The binder covered a mostly helical surface on a U-box domain-containing protein from flowering plants (Mesangiospermae), where a patch of leucines and isoleucines was bordered by serines, glutamates and basic residues. All structures and outcomes described here came from prediction, and none was measured.

The target sequence, possibly a single domain of the protein, was: MEAGIVTALLEILNNKKLGMVDEALSIFLLLASHPSCRSEVGTTSFVEIIVQIIKEGTPKNKECALSVLLELGLNNNSLMVHALGFGLHEHLSDIAKTGTSRAQRKANSLIQLSRKCS

The starting binder, a 68-residue minibinder, was: MKMIIEFLKSLYKDLDLYDKGELEKLSSEQIYVVEEVLRRMRNAFGMENIQDVIADVKYTIERMEANS

Computed backbone of the complex, before any changes:
């Protein structure tokens, strides 16, 4: 069913001109709920793109990316290790200090989760 | 794009059946997926009821179709 669907979502995320970043992030979370797609959602390519959105996205895109990353990372140590490898921690620290209340909570939760993975 | 829209439409149908209480039309796997979707969307985005999730999925289908 689904080897092509994750690739298709990655193409949407890479093509920021479509303006569908939040939709694509939400779709990844929906796919993670399906047992047959779950392992593909945690790929290195997806994780790199989420971290890039956390770095460079609009405030709304950043909040969405934080929410999705946290939900996916709670039970996926490998996903968190990959995110840390792309420089996640520096951006979480900044967001924990200067973000919206919701973004700060998500960033702090991710910081705590990352401590268990390093 | 077409595979994503098909996935979303299938999920929309399952969510709608679940919301209406027509669980006999859903398999155990479909019920599990619906309940997992509801839990994840609540946790990630604060969508406390199934109608919020249905509306979000429908909106996403419409956006995807407009860009196909």
């Amino acid at each position: 069913m689904e080897a092509g669907i994750v690739t298709a979502l990655l193409e949407i995320l890479n093509n920021k001109k479509l303006g569908m970043v939040d939709e694509a992030l939400s779709i990844f979370l929906l796919l993670a709920s399906h047992p047959s797609c779950r392992s593909e959602v945690g790929t290195t390519s997806f994780v790199e793109i989420i971290v890039q959105i956390i770095k460079e996205g609009t405030p709304k895109n950043k909040e969405c990316a934080l929410s999705v990353l946290l939900e996916l990372g709670l039970n996926n140590n490998s996903l968190m290790v990959h995110a840390l490898g792309f420089g996640l921690h520096e951006h979480l620290s900044d967001i924990a200090k200067t973000g919206t209340s919701r973004a700060q909570r998500k960033a702090n939760s991710l910081i705590q989760l990352s401590r268990k993975c390093s | 794009m077409k595979m994503i829209i098909e996935f979303l439409k299938s999920l929309y149908k399952d969510l709608d059946l679940y919301d209406k209480g027509e669980l006999e039309k859903l398999s155990s796997e479909q019920i599990y997926v619906v309940e997992e979707v509801l839990r994840r969307m609540r946790n990630a985005f604060g969508m406390e009821n199934i109608q919020d999730v249905i509306a979000d999925v429908k909106y996403t289908i419409e956006r995807m179709e407009a860009n196909s």

Binder helix 1 lay against target Ile5, Ala8, Leu9, Ile27, Leu30 and Leu31. Helix 2 ran from target Pro35 past Leu30 to Ser67 and Glu71, and helix 3 met target Met20, Glu23 and Ile27. Each design was made from, and compared with, the best one so far, called the template.

Design 1, p.Met1Leu + p.Ile4Leu + p.Glu36Ile, ranked lower than the template. Binder Met1 had touched target Ile12, binder Ile4 had nestled among target Ile5, Ala8, Leu9 and Ile27, and binder Glu36 had met target Ser33. The variant could not be placed reliably. Both leucines preserved hydrophobicity, so altered shape or the loss of the polar glutamate may have mattered.

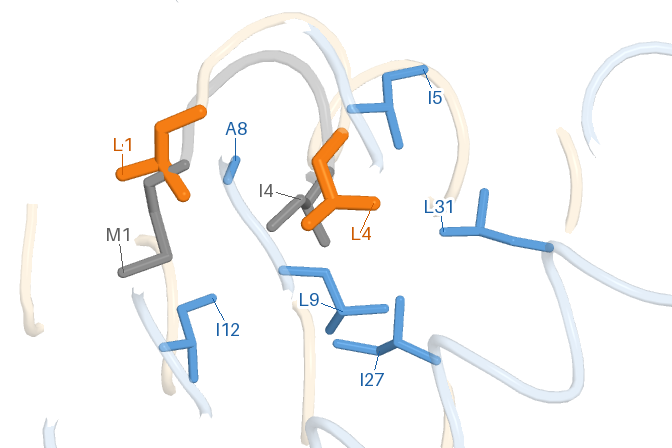
Swaps p.Ile4Leu and p.Met1Leu near target Ile5, Leu9 and Ile12, with old side chains gray, new ones orange and target residues blue. The close-ups each come from a single predicted structure, whose polar contacts are dashed; a bond that most other predictions lack is treated as absent in the text.

Design 2, p.Leu8Trp + p.Glu29Ala + p.Glu36Val, came out far behind in the prediction. Binder Leu8 had rested on target Ile27 and binder Glu36 on target Ser33, while binder Glu29 only grazed target His34 and Pro35. No dependable complex emerged. The bulky indole plausibly crowded the hydrophobic patch, although its effect was not isolated.

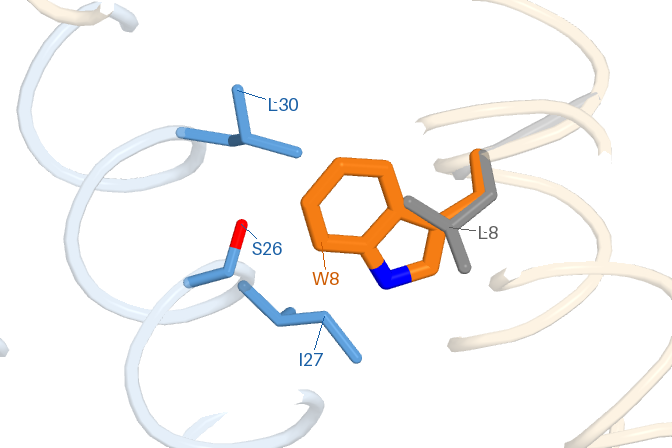
Swap p.Leu8Trp, overlaid on the template's pose, beside target Ser26, Ile27 and Leu30.

With p.Leu8Ala + p.Asn43Gln + p.Phe45Arg, design 3, predicted affinity decreased. In the template, binder Leu8 covered target Ile27, binder Asn43 made a backbone hydrogen bond with target Lys106, and binder Phe45 lay on target Cys64 and Ser67. The new contacts were uncertain, but trimming a leucine and replacing a ring with a charge probably sacrificed nonpolar packing.

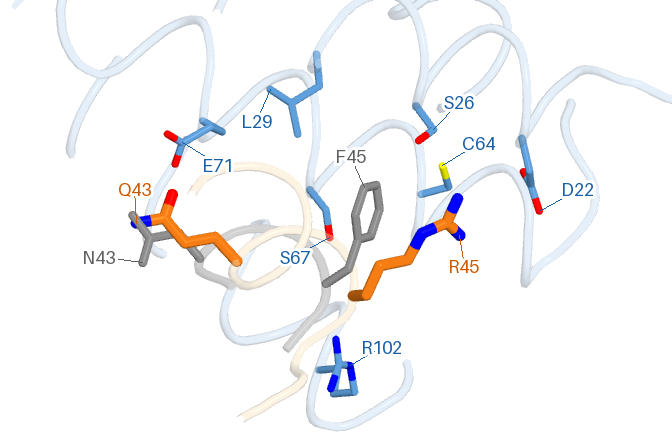
Swaps p.Phe45Arg and p.Asn43Gln, overlaid on the template's pose, near target Cys64, Ser67 and Glu71.

Design 4, p.Arg40Trp + p.Ala44Phe + p.Arg63Met, was inferior by the score. It gave up the salt bridges from binder Arg40 to target Glu71 and from binder Arg63 to target Glu23. It also put a ring where binder Ala44 had sat close enough to target Ser67 for a backbone hydrogen bond. Crowding was a possible cause, though no trustworthy pose confirmed it.

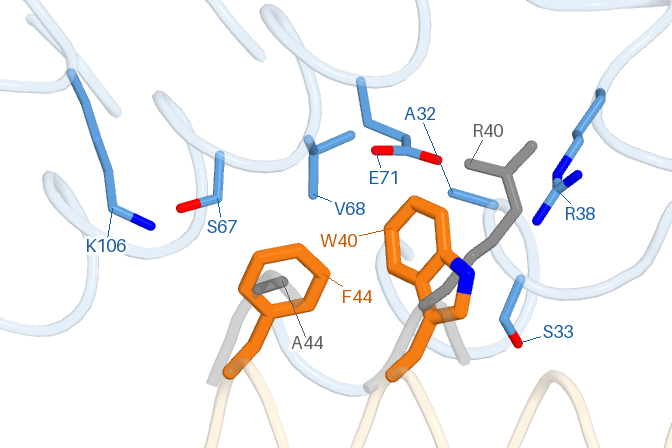
Swaps p.Arg40Trp and p.Ala44Phe with target Ser33, Arg38, Ser67 and Glu71.

Design 5 carried only p.Val33Ile and ranked about level with the template. On binder helix 2, valine had touched target His34, and the longer isoleucine reached target Pro35 as well. The extra contact brought no evident benefit, and the swap was not kept.

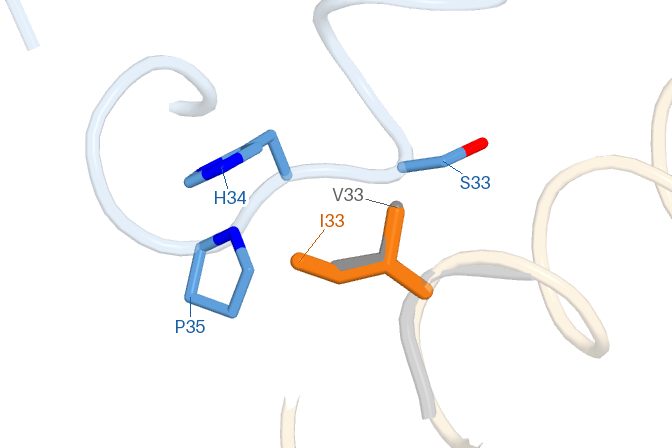
Swap p.Val33Ile beside target Ser33, His34 and Pro35.

For design 6, p.Arg40Ala + p.Arg63Lys, the predicted effect was roughly neutral. Binder Ala40 still touched target Leu29 and Glu71, shedding both the salt bridge and a like-charge approach to target Arg38, changes that may have cancelled. Binder Lys63 preserved the bonds to target Glu23 and the Gly19 backbone. Elsewhere the binder gained contacts with target Leu29 and Ser26 and lost packing on Ser33. The template stayed.

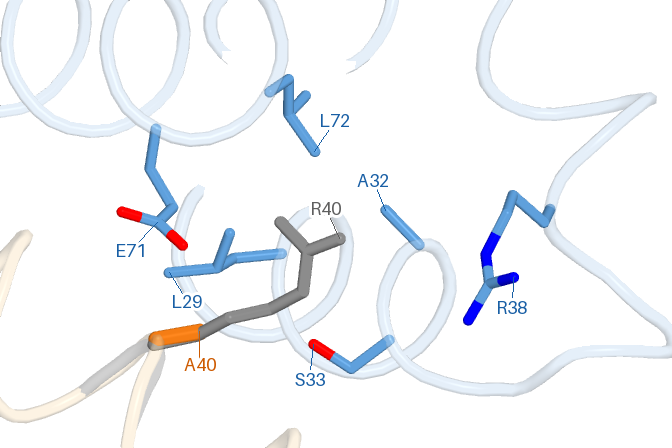
Swap p.Arg40Ala among target Leu29, Arg38 and Glu71.

Design 7, p.Leu8Val + p.Val37Leu, came out behind in the prediction. Binder Leu8 and Val37 had pressed against target Ile27 and Leu30, respectively, and their replacements could not be located with confidence. Since both remained aliphatic, the result suggested that this central patch was sensitive to side-chain length and branching.

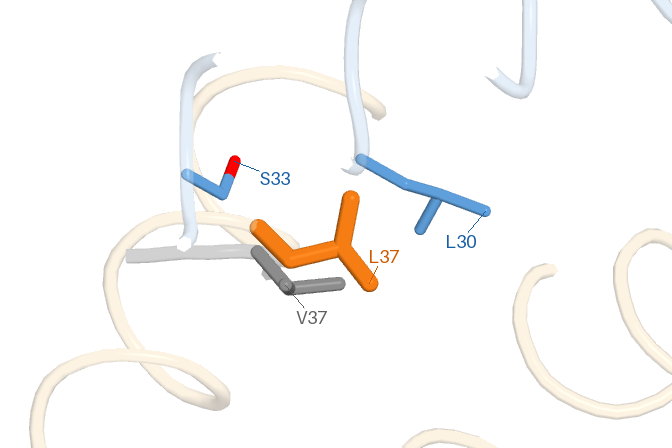
Swap p.Val37Leu next to target Leu30 and Ser33.

The predicted effect of design 8, p.Glu36Arg + p.Ala44Glu + p.Phe45Gly, was negative. These helix 2 positions had contacted target Ser33, Ser67 and Cys64, and the variant had no settled binding mode. Glycine removed an aromatic surface and may have loosened the helix, while the new glutamate may have been repelled by target Glu71.

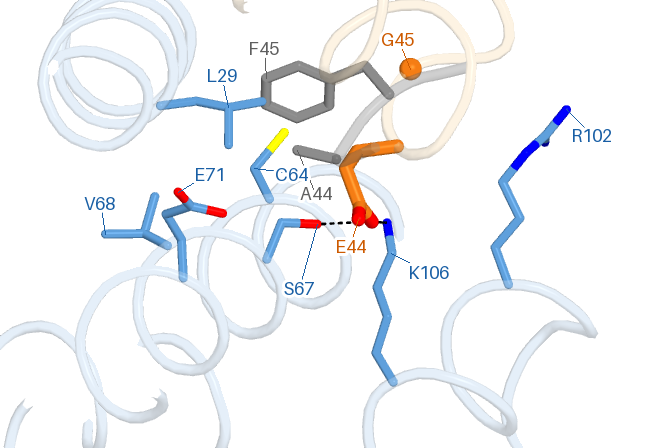
Swaps p.Ala44Glu and p.Phe45Gly near target Cys64, Ser67 and Glu71.

Design 9, p.Ile4Leu + p.Leu11Tyr + p.Arg40Asp, ranked lower. It reshaped binder Ile4 on the hydrophobic patch, enlarged binder Leu11 over target Leu30, and reversed the charge facing target Glu71. Repulsion between carboxylates was one reasonable explanation, but without a reliable complex the helix 1 swaps were equally suspect.

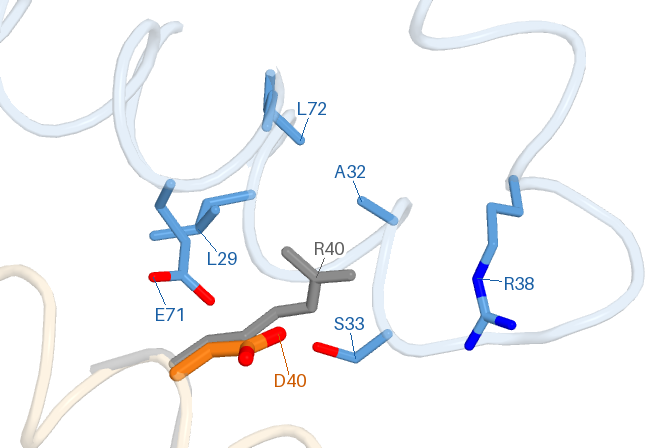
Swap p.Arg40Asp, overlaid on the template's pose, with target Leu29, Arg38 and Glu71.

In design 10, p.Ile4Phe + p.Phe7Tyr, predicted affinity decreased. Binder Ile4 and Phe7 had shared target Ile5, with the ring also covering target Leu30 and Leu31. The new arrangement was unresolved. Added bulk at position 4, or a hydroxyl among side chains unable to hydrogen-bond with it, could have spoiled the fit.

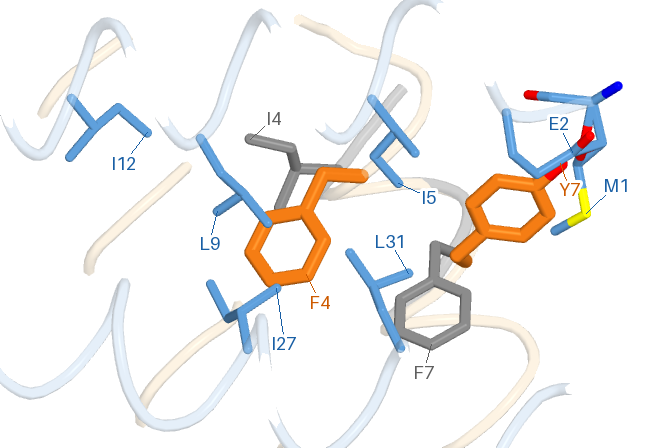
Swaps p.Ile4Phe and p.Phe7Tyr, overlaid on the template's pose, near target Ile5, Leu9 and Leu31.

Design 11, p.Phe7Leu + p.Leu11Lys + p.Arg63Tyr, was far inferior by the score. Binder Phe7 and Leu11 had both covered target Leu30, and binder Arg63 had paired with target Glu23. No credible pose was obtained. Shrinking one hydrophobic residue and charging its neighbour probably weakened the nonpolar face of helix 1.

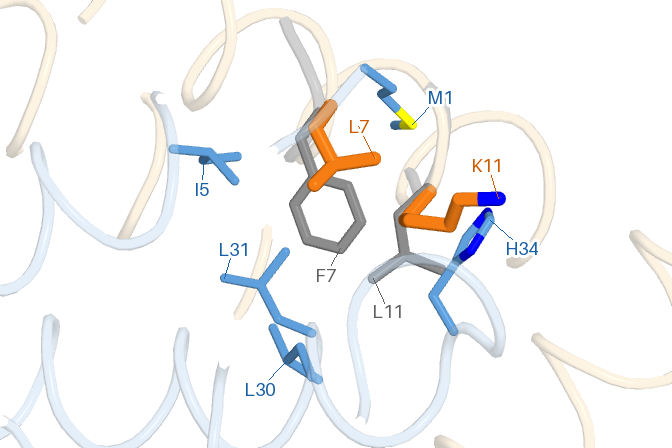
Swaps p.Phe7Leu and p.Leu11Lys, overlaid on the template's pose, by target Ile5, Leu30 and Leu31.

The lone swap of design 12, p.Leu8Ile, had a negative predicted effect. Leucine had leaned on target Ile27, whereas with isoleucine the binder's placement became uncertain. As the residues are isomers, the cause was presumably isoleucine's branching near the backbone, which alters packing and is less favourable in a helix.

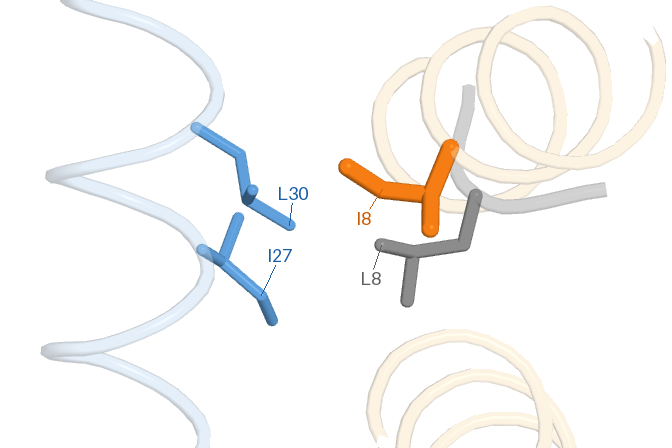
Swap p.Leu8Ile beside target Ile27 and Leu30.

Design 13, p.Glu29Gln + p.Arg63Ile, left predicted affinity essentially unchanged and was not adopted. Binder Gln29, like the glutamate, merely brushed target His34. Binder Ile63 exchanged the bonds to target Gly19 and Glu23 for packing against target Met20 and Glu23, implying that this salt bridge was replaceable.

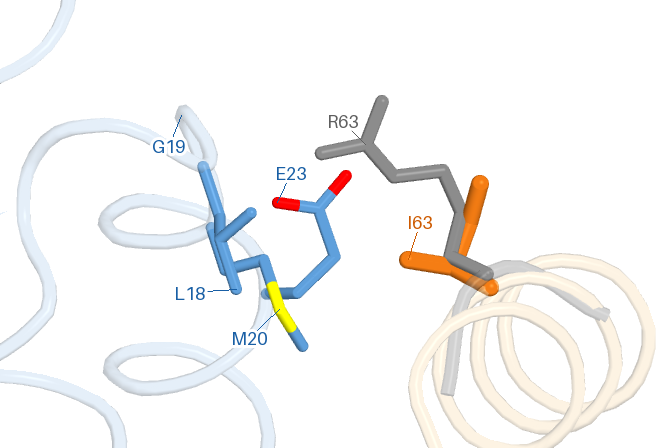
Swap p.Arg63Ile with target Gly19, Met20 and Glu23.

Design 14, p.Tyr32Phe + p.Arg40Ala + p.Met64Phe, came out ahead in the prediction and became the template. Binder Met64 had touched only target Met20, but phenylalanine also reached target Ile12 and Ile27. Binder Phe32 stayed on target Pro35 without the hydrogen bond to target Arg38, and binder Ala40 retained only target Leu29. Binder Asn43 and Phe45 picked up target Glu71 and Ser26, respectively, while binder Ile4 left target Ile27. Because p.Arg40Ala had appeared in a neutral design, wider hydrophobic coverage by binder Phe64 was an attractive explanation, but no swap was tested alone.

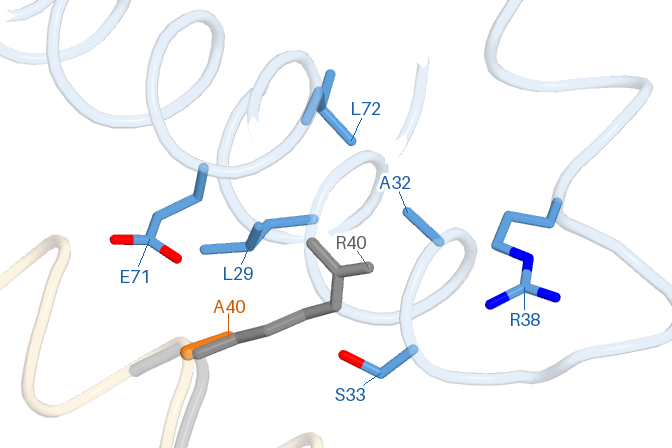
Swap p.Arg40Ala facing target Leu29, Ser33, Arg38 and Glu71.

Design 15, p.Met3Val + p.Leu11Phe + p.Glu36Phe, ranked far lower than this new template. Binder Met3 had lain at target Gly4, binder Leu11 at target Leu30, and binder Glu36 at target Ser33. The variant lacked a convincing pose. Valine may have been too short, or the rings too large.

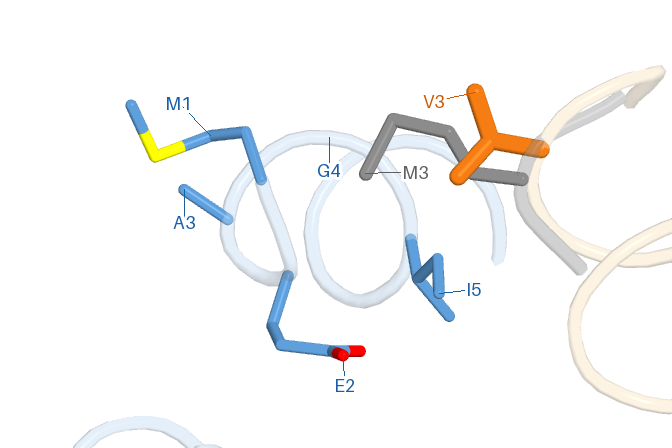
Swap p.Met3Val near target Gly4 and Ile5.

With design 16, p.Phe32Leu + p.Val33Ile + p.Ala44Ser, predicted affinity decreased sharply. The original residues had met target Pro35, His34 and Ser67, respectively, and new contacts could not be assigned. Since p.Val33Ile had been neutral on the earlier template, suspicion fell on the lost ring at position 32 or the added hydroxyl at the closely packed position 44.

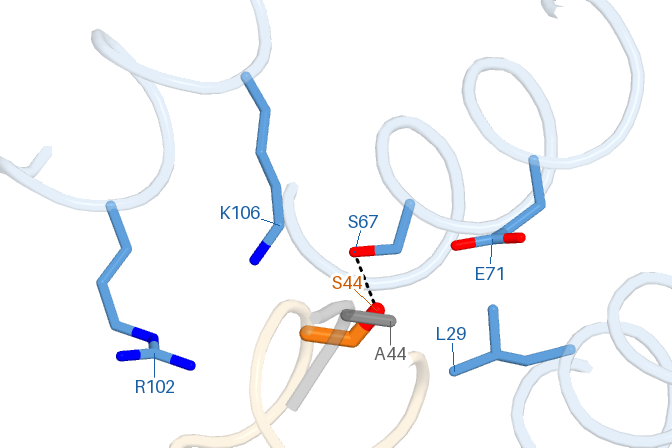
Swap p.Ala44Ser with target Ser67, Glu71 and Lys106.

Design 17, p.Asp56Tyr, was far superior by the score and was carried forward. The aspartate on binder helix 3 had made no consistent target contact. Tyrosine both lay against target Ser26 and hydrogen-bonded to it, and binder Tyr59 gained a hydrogen bond to target Glu23. The gain belonged to this swap alone, probably because a long ring with a polar tip spanned a gap that aspartate did not reliably bridge.

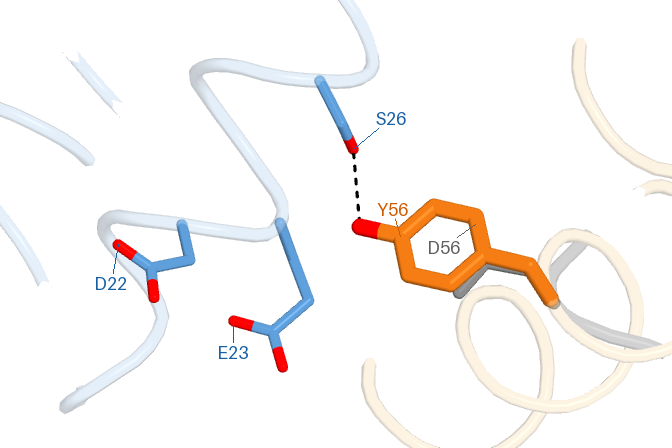
Swap p.Asp56Tyr beside target Asp22, Glu23 and Ser26.

Design 18, p.Thr60Ile + p.Arg63Lys, ranked higher and replaced the template. Binder Ile60 kept threonine's partners, target Glu23 and Ile27, while offering a more hydrophobic surface. Binder Lys63 retained arginine's contacts with target Gly19, Met20 and Glu23 and added packing on that glutamate. Lysine had featured in a neutral design, which pointed tentatively to isoleucine, although the contributions were not separated.

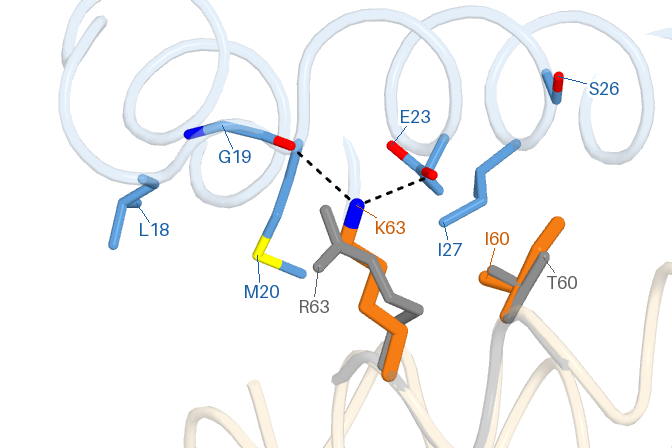
Swaps p.Arg63Lys and p.Thr60Ile near target Gly19, Met20, Glu23 and Ile27.

Design 18 was the best overall, ranking far higher than the start with a confidently predicted interface. It carried p.Tyr32Phe + p.Arg40Ala + p.Asp56Tyr + p.Thr60Ile + p.Arg63Lys + p.Met64Phe.

Its sequence was: MKMIIEFLKSLYKDLDLYDKGELEKLSSEQIFVVEEVLRAMRNAFGMENIQDVIAYVKYIIEKFEANS

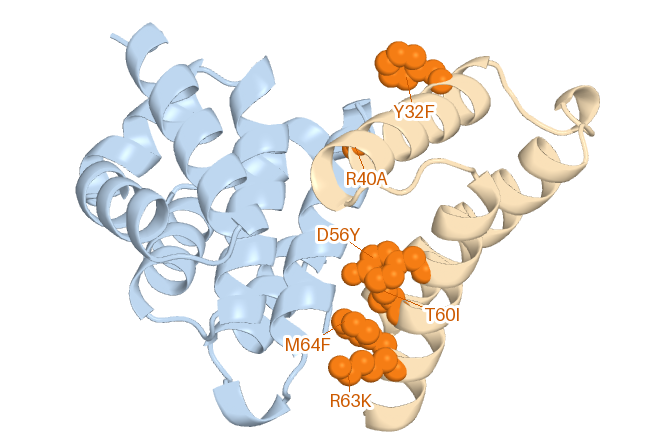
The whole final complex, with the target pale blue, the binder pale orange and side chains that differ from the start as orange spheres.

The predictions favoured a closely fitted hydrophobic centre, with binder Ile4, Phe7, Leu8, Leu11, Val37 and Met41 over the patch around target Ile5, Leu9, Ile27 and Leu30. They also favoured keeping a small Ala44 and an aromatic Phe45 against target Ser67. Among these binder positions only Leu8 was tested alone, and Met41 was never varied. On helix 3, the clearest preference was for tyrosine at position 56, reaching target Ser26. Hydrophobic Ile60 and Phe64, which met target Ile27, were favoured in combination with other swaps.

The binder's rim appeared more permissive: position 32 accepted tyrosine or phenylalanine, 33 valine or isoleucine, 40 arginine or alanine, and 63 arginine, lysine or isoleucine, so the salt bridges at 40 and 63 seemed optional. Mostly on the evidence of combined swaps, the predictions argued against resizing or rebranching the central residues, placing polar or charged groups on the hydrophobic patch, enlarging position 44, removing the ring at 45, and bringing acidic side chains near target Glu71.